# Shaping a minibinder against PqqD

The target is coenzyme PQQ synthesis protein D (PqqD) from Bacillota.

Target sequence: MAKTDKGKNYLEFVPIKSEKIEEKIIEDGNIQLIVPRTSFFDKIAIKLFFVPDKFKIDLDELGSFIWKNIDGKRNVYQIGELVKEKFKEKAEPLYERLAEYLNILNNNKFISFRE

Starting binder sequence: PSREEIIKELKELLEEFKEGLPEYKEEKERILELGKRHQKVFGNDEEDKQLKAFLKGEAEYNYEMIILLKEFIELLKKKIKELEN

Predicted structure:
Amino acid sequence: MAKTDKGKNYLEFVPIKSEKIEEKIIEDGNIQLIVPRTSFFDKIAIKLFFVPDKFKIDLDELGSFIWKNIDGKRNVYQIGELVKEKFKEKAEPLYERLAEYLNILNNNKFISFRE
Amino acid sequence: PSREEIIKELKELLEEFKEGLPEYKEEKERILELGKRHQKVFGNDEEDKQLKAFLKGEAEYNYEMIILLKEFIELLKKKIKELEN
Repeated sequence: MAKTDKGKNYLEFVPIKSEKIEEKIIEDGNIQLIVPRTSFFDKIAIKLFFVPDKFKIDLDELGSFIWKNIDGKRNVYQIGELVKEKFKEKAEPLYERLAEYLNILNNNKFISFRE
Repeated sequence: PSREEIIKELKELLEEFKEGLPEYKEEKERILELGKRHQKVFGNDEEDKQLKAFLKGEAEYNYEMIILLKEFIELLKKKIKELEN
């Protein structure tokens, strides 16, 4: 049994998508996240050293489903129950994986949390 | 612009690049720590490959940016030295 309590009430936090992140629907209805590189130094690297101007990540079926259900209204628990219903044992250990997925998204500013 | 004004502008730009460099170093370290945490939660499973690939890609990007900024810093130093002689 995984404890997903990051502080008192992590399951009650509501994830909110960043406005800076673009998304596309790709093969099989999965989602591609697109993150532009816009800092002053990024722009220099793009123009002078031919660095790509965007980072793209193709979410798998599970990641895409989680992302689609981040609506600024559902809390982490509610999202987890939707994941359990659709993926059942494939998602296990559900709340550990969900918490880490959302933590990575939050630490990279793809989402924020409203308590 | 005078030779001395150009040197001043290049020195200011050099300092901006020197200040920017630690931001990419700190970001690389943050991403590497996230990767260690991901490894602890998921072990050696192939699950969540997209997140692993994302973290690896971002660490590599920040590493490449460190290299590029260091190279540009050296080019600026060289140009300033040429103009001062």

Structures and effects here are computed rather than measured, with each effect reflecting how a prediction model rates the interface.

## 1. H38L and V41Y

What happens when the binder's first helix takes a leucine at position 38 and a tyrosine at 41? The design is less likely to bind, by the model. Originally, His38 rests against target Ile104 and Val41 grazes target Glu96. The mutant cannot be placed reliably, so its contacts cannot show which mutation is responsible. The starting sequence remains the working design.

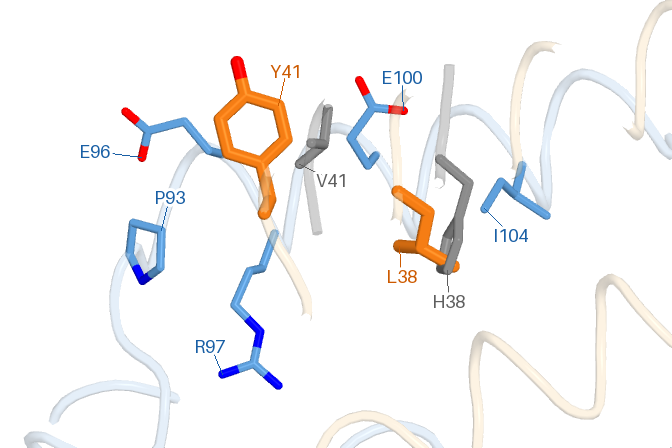
H38L and V41Y near target Glu96, Arg97, Glu100 and Ile104, with old side chains gray, new ones orange and target residues blue. Only one of the repeated predictions is pictured each time, with dashes for its possible hydrogen bonds; a bond that most other predictions lack is treated as absent in the text.

## 2. L55W

How does tryptophan fare in place of Leu55 on the binder's second helix? It is predicted to be harmful. Leu55 makes a hydrophobic contact with target Ile104, and the mutant has no dependable docking position. The large indole ring may need more room than this spot offers, and leucine stays.

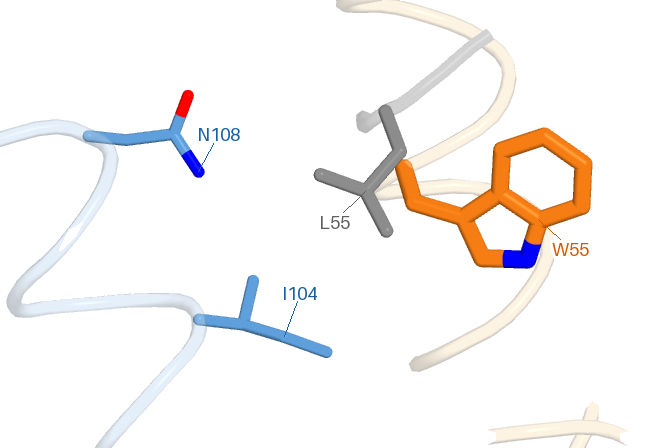
L55W beside target Ile104 and Asn108.

## 3. L55I and E58A

What if binder Leu55 becomes isoleucine while Glu58, a turn away, becomes alanine? The modelled interaction gets weaker, and the binder's placement becomes uncertain. Alanine cannot make Glu58's salt bridge to target Arg37, and isoleucine branches closer to the backbone than leucine, which may spoil the fit against target Ile104. Either could matter, and neither is kept.

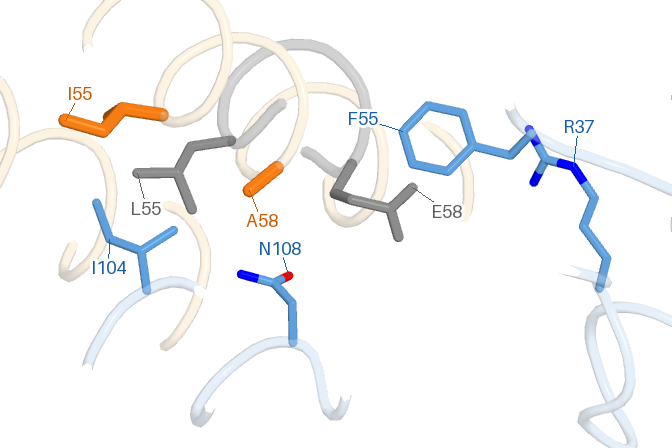
L55I and E58A with target Arg37, Phe55, Ile104 and Asn108.

## 4. G20V and E47H

What comes of valine in the binder's first helix and histidine in the loop between its helices? Predicted binding is about the same. Val20 leans on target Phe41, which glycine hardly reaches, but His47 gives up Glu47's salt bridge to target Arg97 and only skims that residue and target Asp60. The effects may cancel, or both may be small. The working design is unchanged.

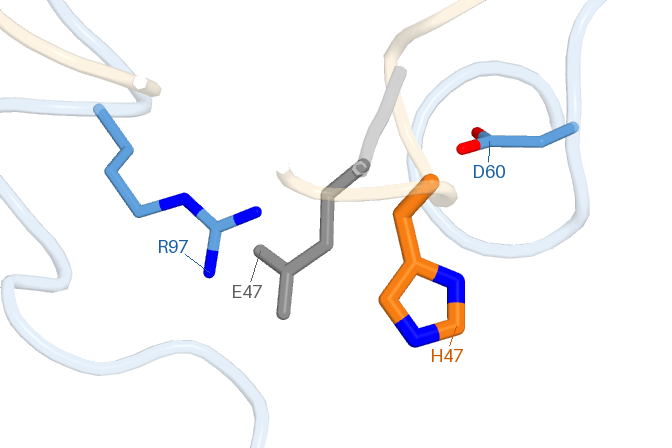
E47H near target Asp60 and Arg97, with the old binder overlaid on the new pose.

## 5. Q50D

How does the complex respond to aspartate near the start of the binder's second helix? The modelled interaction gets much stronger, and Q50D enters the working design.

Gln50 lies against target Leu59 and Asp60. Asp50 keeps the Leu59 contact and adds a hydrogen bond to the Asp60 backbone. A short carboxylate is well suited to accepting a bond from a backbone NH, which plausibly outweighs bringing two negative charges together. Elsewhere, binder Arg30 gains a hydrogen bond to target Asn107.

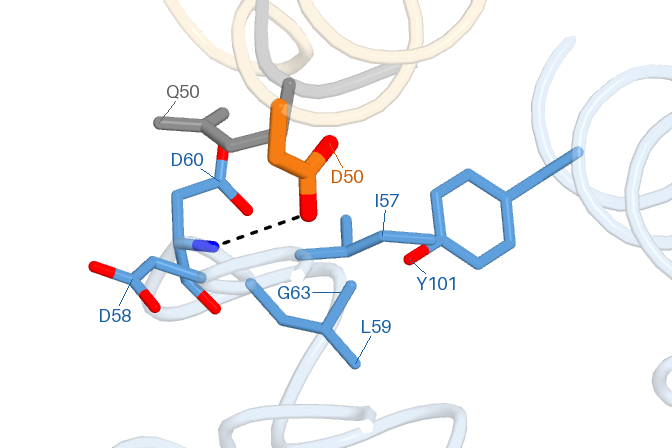
Q50D among target Asp58, Leu59, Asp60 and Tyr101.

## 6. R37L

What does leucine do in place of the binder's own Arg37, on the first helix? It is predicted to destabilize the complex severely. The arginine lies along target Glu100 and forms a salt bridge with it, whereas the leucine variant finds no convincing placement. Because this mutation comes alone, it suggests that the charge pair is an important anchor. Arginine stays.

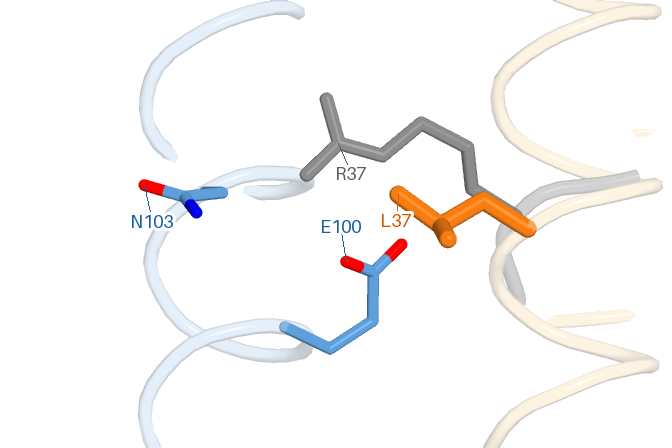
R37L next to target Glu100 and Asn103.

## 7. E16I and V41K

What if the binder's first helix loses a charge at position 16 and gains one at 41? The pair is predicted to be harmless but brings no clear benefit, so it is not adopted. Ile16 settles against target Phe40 and Phe41, which Glu16 only brushes. Lys41 trades valine's packing against target Glu96, Arg97 and Glu100 for a salt bridge to Glu100. Plausible new contacts do not always add up to a gain.

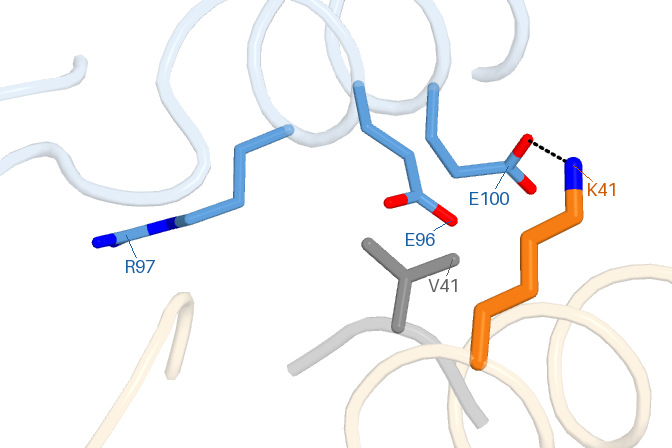
V41K facing target Glu96, Arg97 and Glu100.

## 8. F17M and D48G

How do methionine in the binder's first helix and glycine in its loop work together? By the model, this design is far more likely to bind, and both mutations are carried forward.

Met17 keeps Phe17's contact with target Ile44 but lets go of target Phe41. Asp48 touches target Tyr101 but sits near the like charge of target Asp60, whereas Gly48 hydrogen-bonds to Asp60 through its backbone. Relief of repulsion is an appealing explanation, although binder Glu23 and Tyr24 also gain contacts with target Phe41, and neither mutation is tested alone.

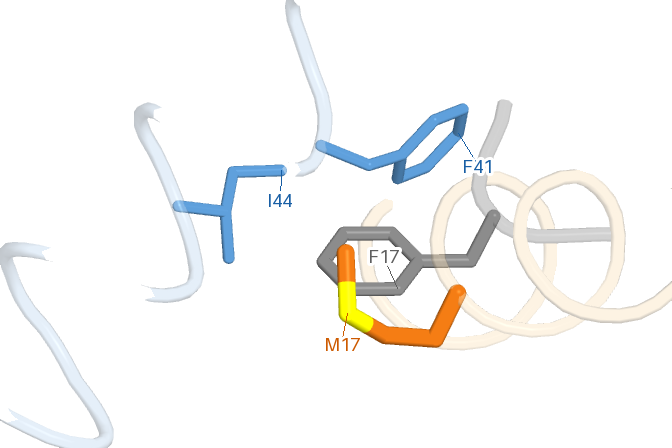
F17M alongside target Phe41 and Ile44.

## 9. D50R and E58M

What follows when two acids on the binder's second helix become arginine and methionine? The modelled interaction weakens, and the pair is dropped. The binder docks differently, with Arg50 only grazing target Arg97, where Asp50 in the working design hydrogen-bonds to the target's Asp60 backbone and Tyr101. Met58 exchanges the salt bridge to target Arg37 for packing against target Ile104, Asn108 and Phe110. That packing apparently cannot replace the polar anchors.

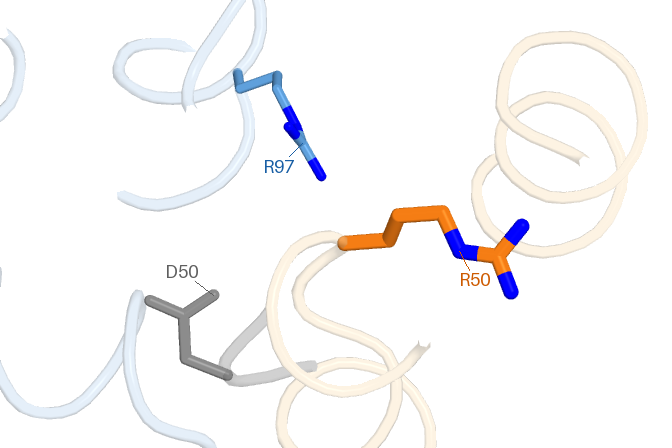
D50R and target Arg97, with the old binder superimposed on the new pose.

## 10. E23R and F42I

Where do a charge reversal at position 23 and isoleucine at 42, both on the binder's first helix, leave the design? They are predicted to be very harmful, and neither is retained. Arg23 touches target Phe41 just as Glu23 does. Phe42, however, rests on target Arg97 and Tyr101, while Ile42 holds no consistent contact, and binder Lys49 loses its backbone bond to target Asp60. The missing aromatic ring seems the likelier cause, though it is not isolated.

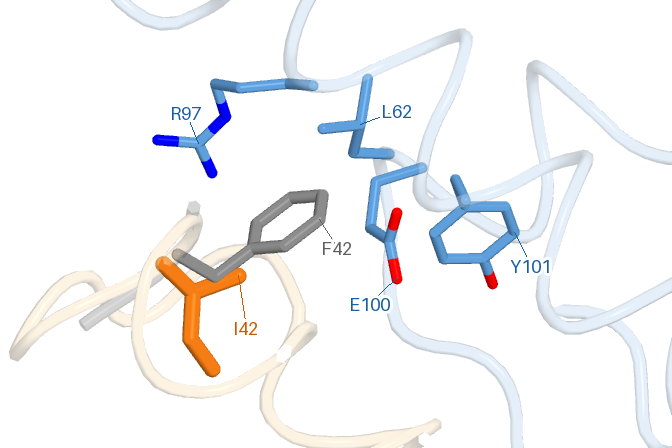
F42I with target Leu62, Arg97, Glu100 and Tyr101.

## 11. E23I

And if binder Glu23 changes alone, to isoleucine? The modelled interaction holds roughly steady, so the working design keeps glutamate. Both side chains lie against target Phe41, suggesting that this contact neither needs a negative charge nor profits from hydrophobicity alone.

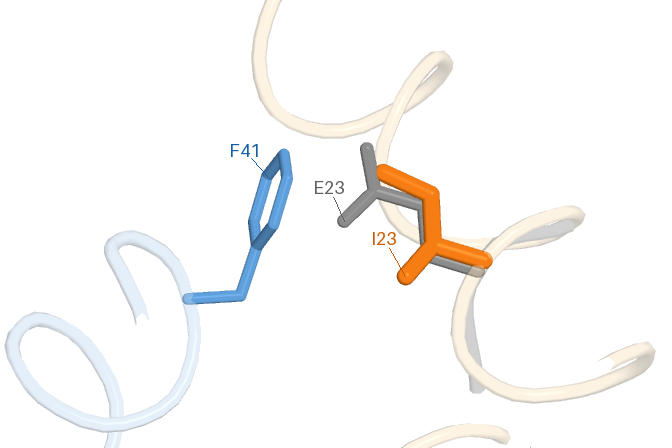
E23I beside target Phe41.

## 12. V41D and F54T

What is the effect of polar residues at binder positions 41 and 54, one on each helix? The design is much less likely to bind, by the model, and is set aside. Val41 touches target Glu96, Arg97 and Glu100, while Phe54 nestles among target Phe55, Ile57, Asn108 and Phe110. With no trustworthy mutant pose, the reasons are inferences: aspartate may repel the glutamates, and threonine is probably too small for the largely hydrophobic patch.

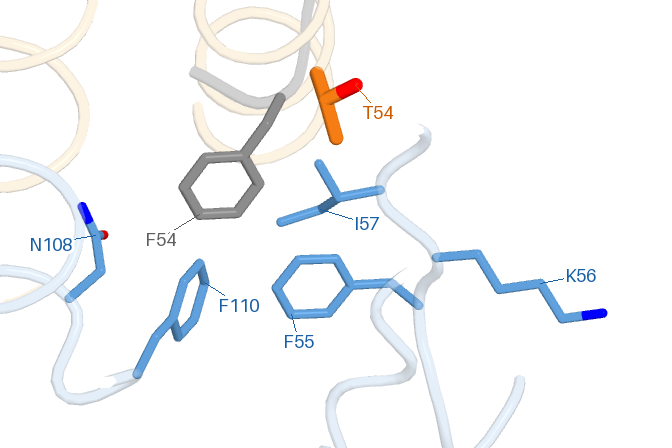
F54T amid target Phe55, Ile57, Asn108 and Phe110.

## 13. G20I and R30T

How does the binder's first helix take a larger residue at position 20 and a smaller one at 30? Predicted stability is little changed, and the working design stands. Thr30 loses Arg30's hydrogen bonds to target Asn107 and Asn108. Meanwhile Ile20 reaches target Phe40, as do binder Leu13 and Met17, whereas Gly20 only skirts target Phe41. Either the added packing compensates, or those hydrogen bonds contribute little.

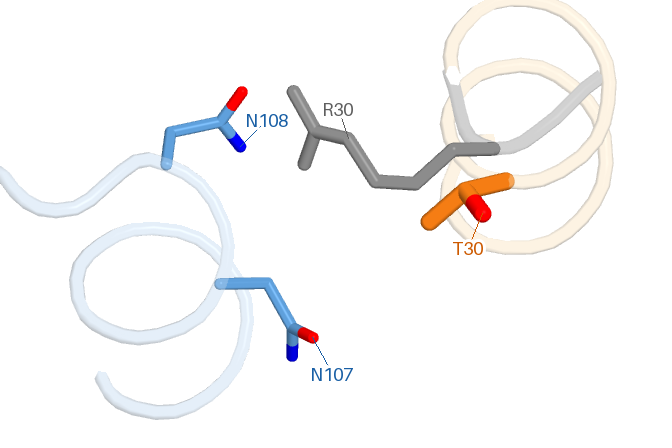
R30T opposite target Asn107 and Asn108.

## 14. D45S and L68M

What about serine in the binder's loop together with methionine on its second helix? The combination is predicted to be neutral and is not carried forward. Ser45 replaces Asp45's salt bridge to target Arg97 with a hydrogen bond, and Met68 covers target Phe49 as Leu68 does. Each position keeps its partner, which may explain the tolerance.

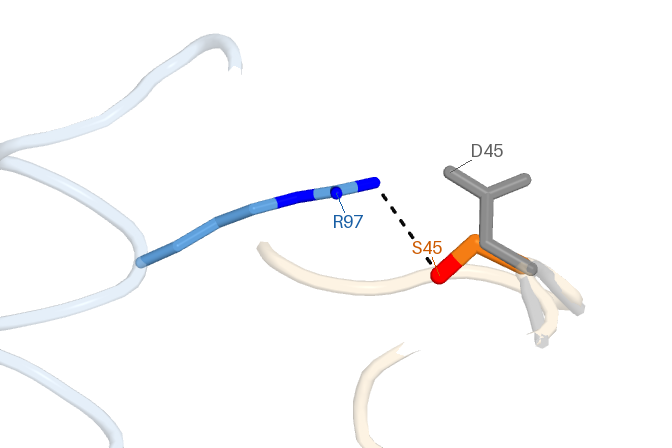
D45S, from the paired mutations, near target Arg97.

## 15. D45S

Does the loop serine behave differently on its own? No, the design is about as likely to bind as the working design, by the model. Binder Ser45 again hydrogen-bonds to target Arg97, and binder Tyr24 loses a hydrogen bond to target Asp42, as it does in the paired design. Asp45 stays, but its salt bridge appears dispensable, and the comparison implies that L68M does little too.

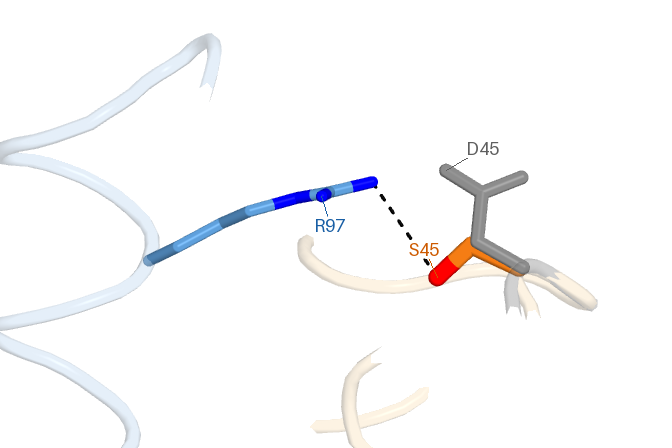
D45S as a single mutation, with target Arg97.

## 16. R37S and D50T

What happens when small hydroxyl side chains replace the binder's Arg37 and Asp50? The pair is predicted to destabilize the complex greatly and is discarded. Ser37 hydrogen-bonds to target Glu100 but cannot form a salt bridge. Thr50 bonds to the backbone of target Asp58 instead of Asp60, and binder Gly48 and Lys49 lose their backbone bonds to Asp60. Both changes may contribute, given the single mutations tried at these positions.

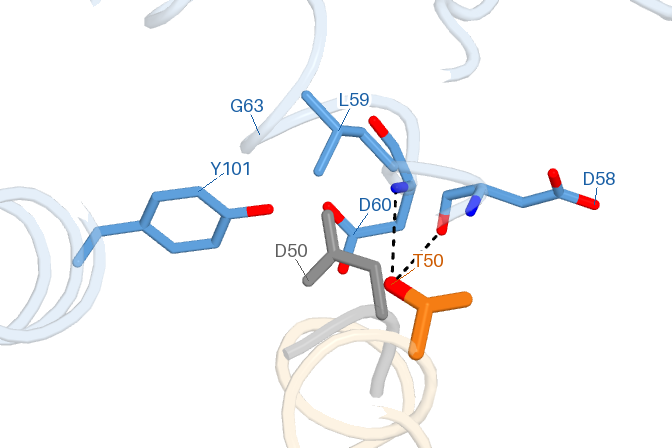
D50T among target Asp58, Leu59, Asp60 and Tyr101.

## 17. E16I and E23Y

How do isoleucine and tyrosine compare with two glutamates on the binder's first helix? Together they are predicted to stabilize the complex, and both join the working design.

Ile16 presses against target Phe40, which Glu16 scarcely meets. Tyr23 keeps the contact with target Phe41 and adds a hydrogen bond to target Ser39, a fitting job for a ring tipped with a hydroxyl. E16I brings no clear gain alongside V41K, which hints at a role for tyrosine without isolating it.

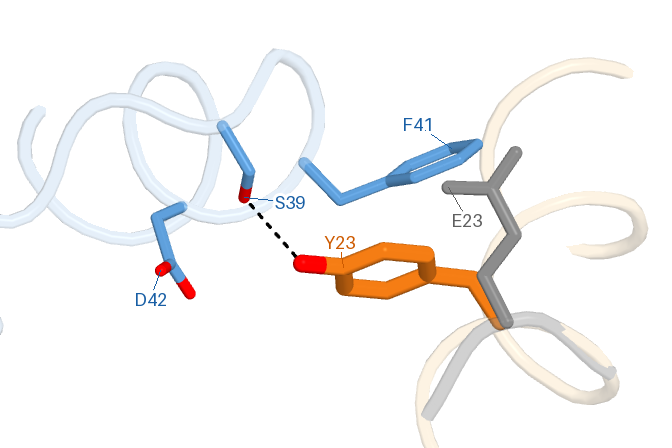
E23Y by target Ser39, Phe41 and Asp42.

## 18. I16W and Y61M

What if the binder gains an aromatic ring on its first helix and gives one up on its second? The modelled interaction becomes weaker, so neither mutation is kept. Trp16 retains Ile16's contact with target Phe40 and extends to target Ile44, which binder Met17 no longer touches. Tyr61 fits against target Arg37, Asp42 and Val51 and hydrogen-bonds to Asp42, while Met61 merely brushes that arginine. Losing tyrosine's contacts is a plausible cost, though tryptophan may also crowd its neighbor.

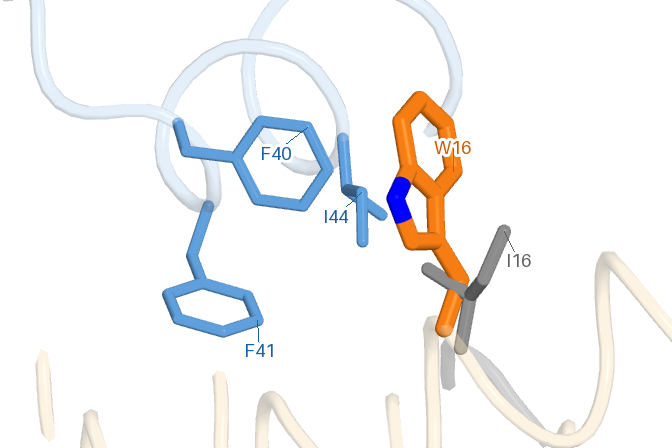
I16W with target Phe40, Phe41 and Ile44.

## The final design and what PqqD wants

Design 17 ranks best overall. It carries E16I, F17M, E23Y, D48G and Q50D, and is predicted to be far more likely to bind than the start, with a confidently modelled interface.

Final binder sequence: PSREEIIKELKELLEIMKEGLPYYKEEKERILELGKRHQKVFGNDEEGKDLKAFLKGEAEYNYEMIILLKEFIELLKKKIKELEN

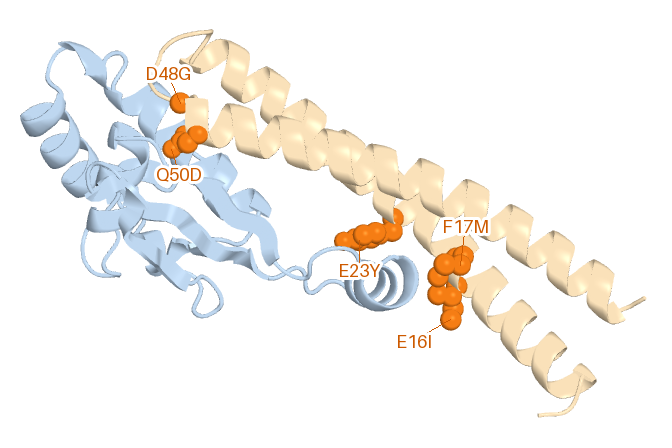
The whole final complex, with the target pale blue, the binder pale orange and side chains that differ from the start as orange spheres.

The predictions most clearly favor two polar anchors on the binder: arginine at 37 to pair with target Glu100, and aspartate at 50 to bond with the backbone of target Asp60. They also prefer leucine to tryptophan at binder position 55, against target Ile104.

Paired mutations give less direct support to aromatic residues on the binder: Phe42 against target Arg97 and Tyr101, Phe54 in the patch around target Phe55 and Phe110, and Tyr61 beside target Asp42. Similar evidence favors binder Glu58 opposite target Arg37, and Gly48 in the binder's loop together with Met17. Binder Ile16 and Tyr23 jointly suit the target's surface from Ser39 to Phe41, while binder positions 20, 30, 45, 47 and 68 tolerate the changes tried.

The predictions argue against removing the polar anchors, shrinking those aromatic contacts or crowding position 55. They also suggest caution with acids near the target's own acids, unless, like binder Asp50, they make a well-placed hydrogen bond.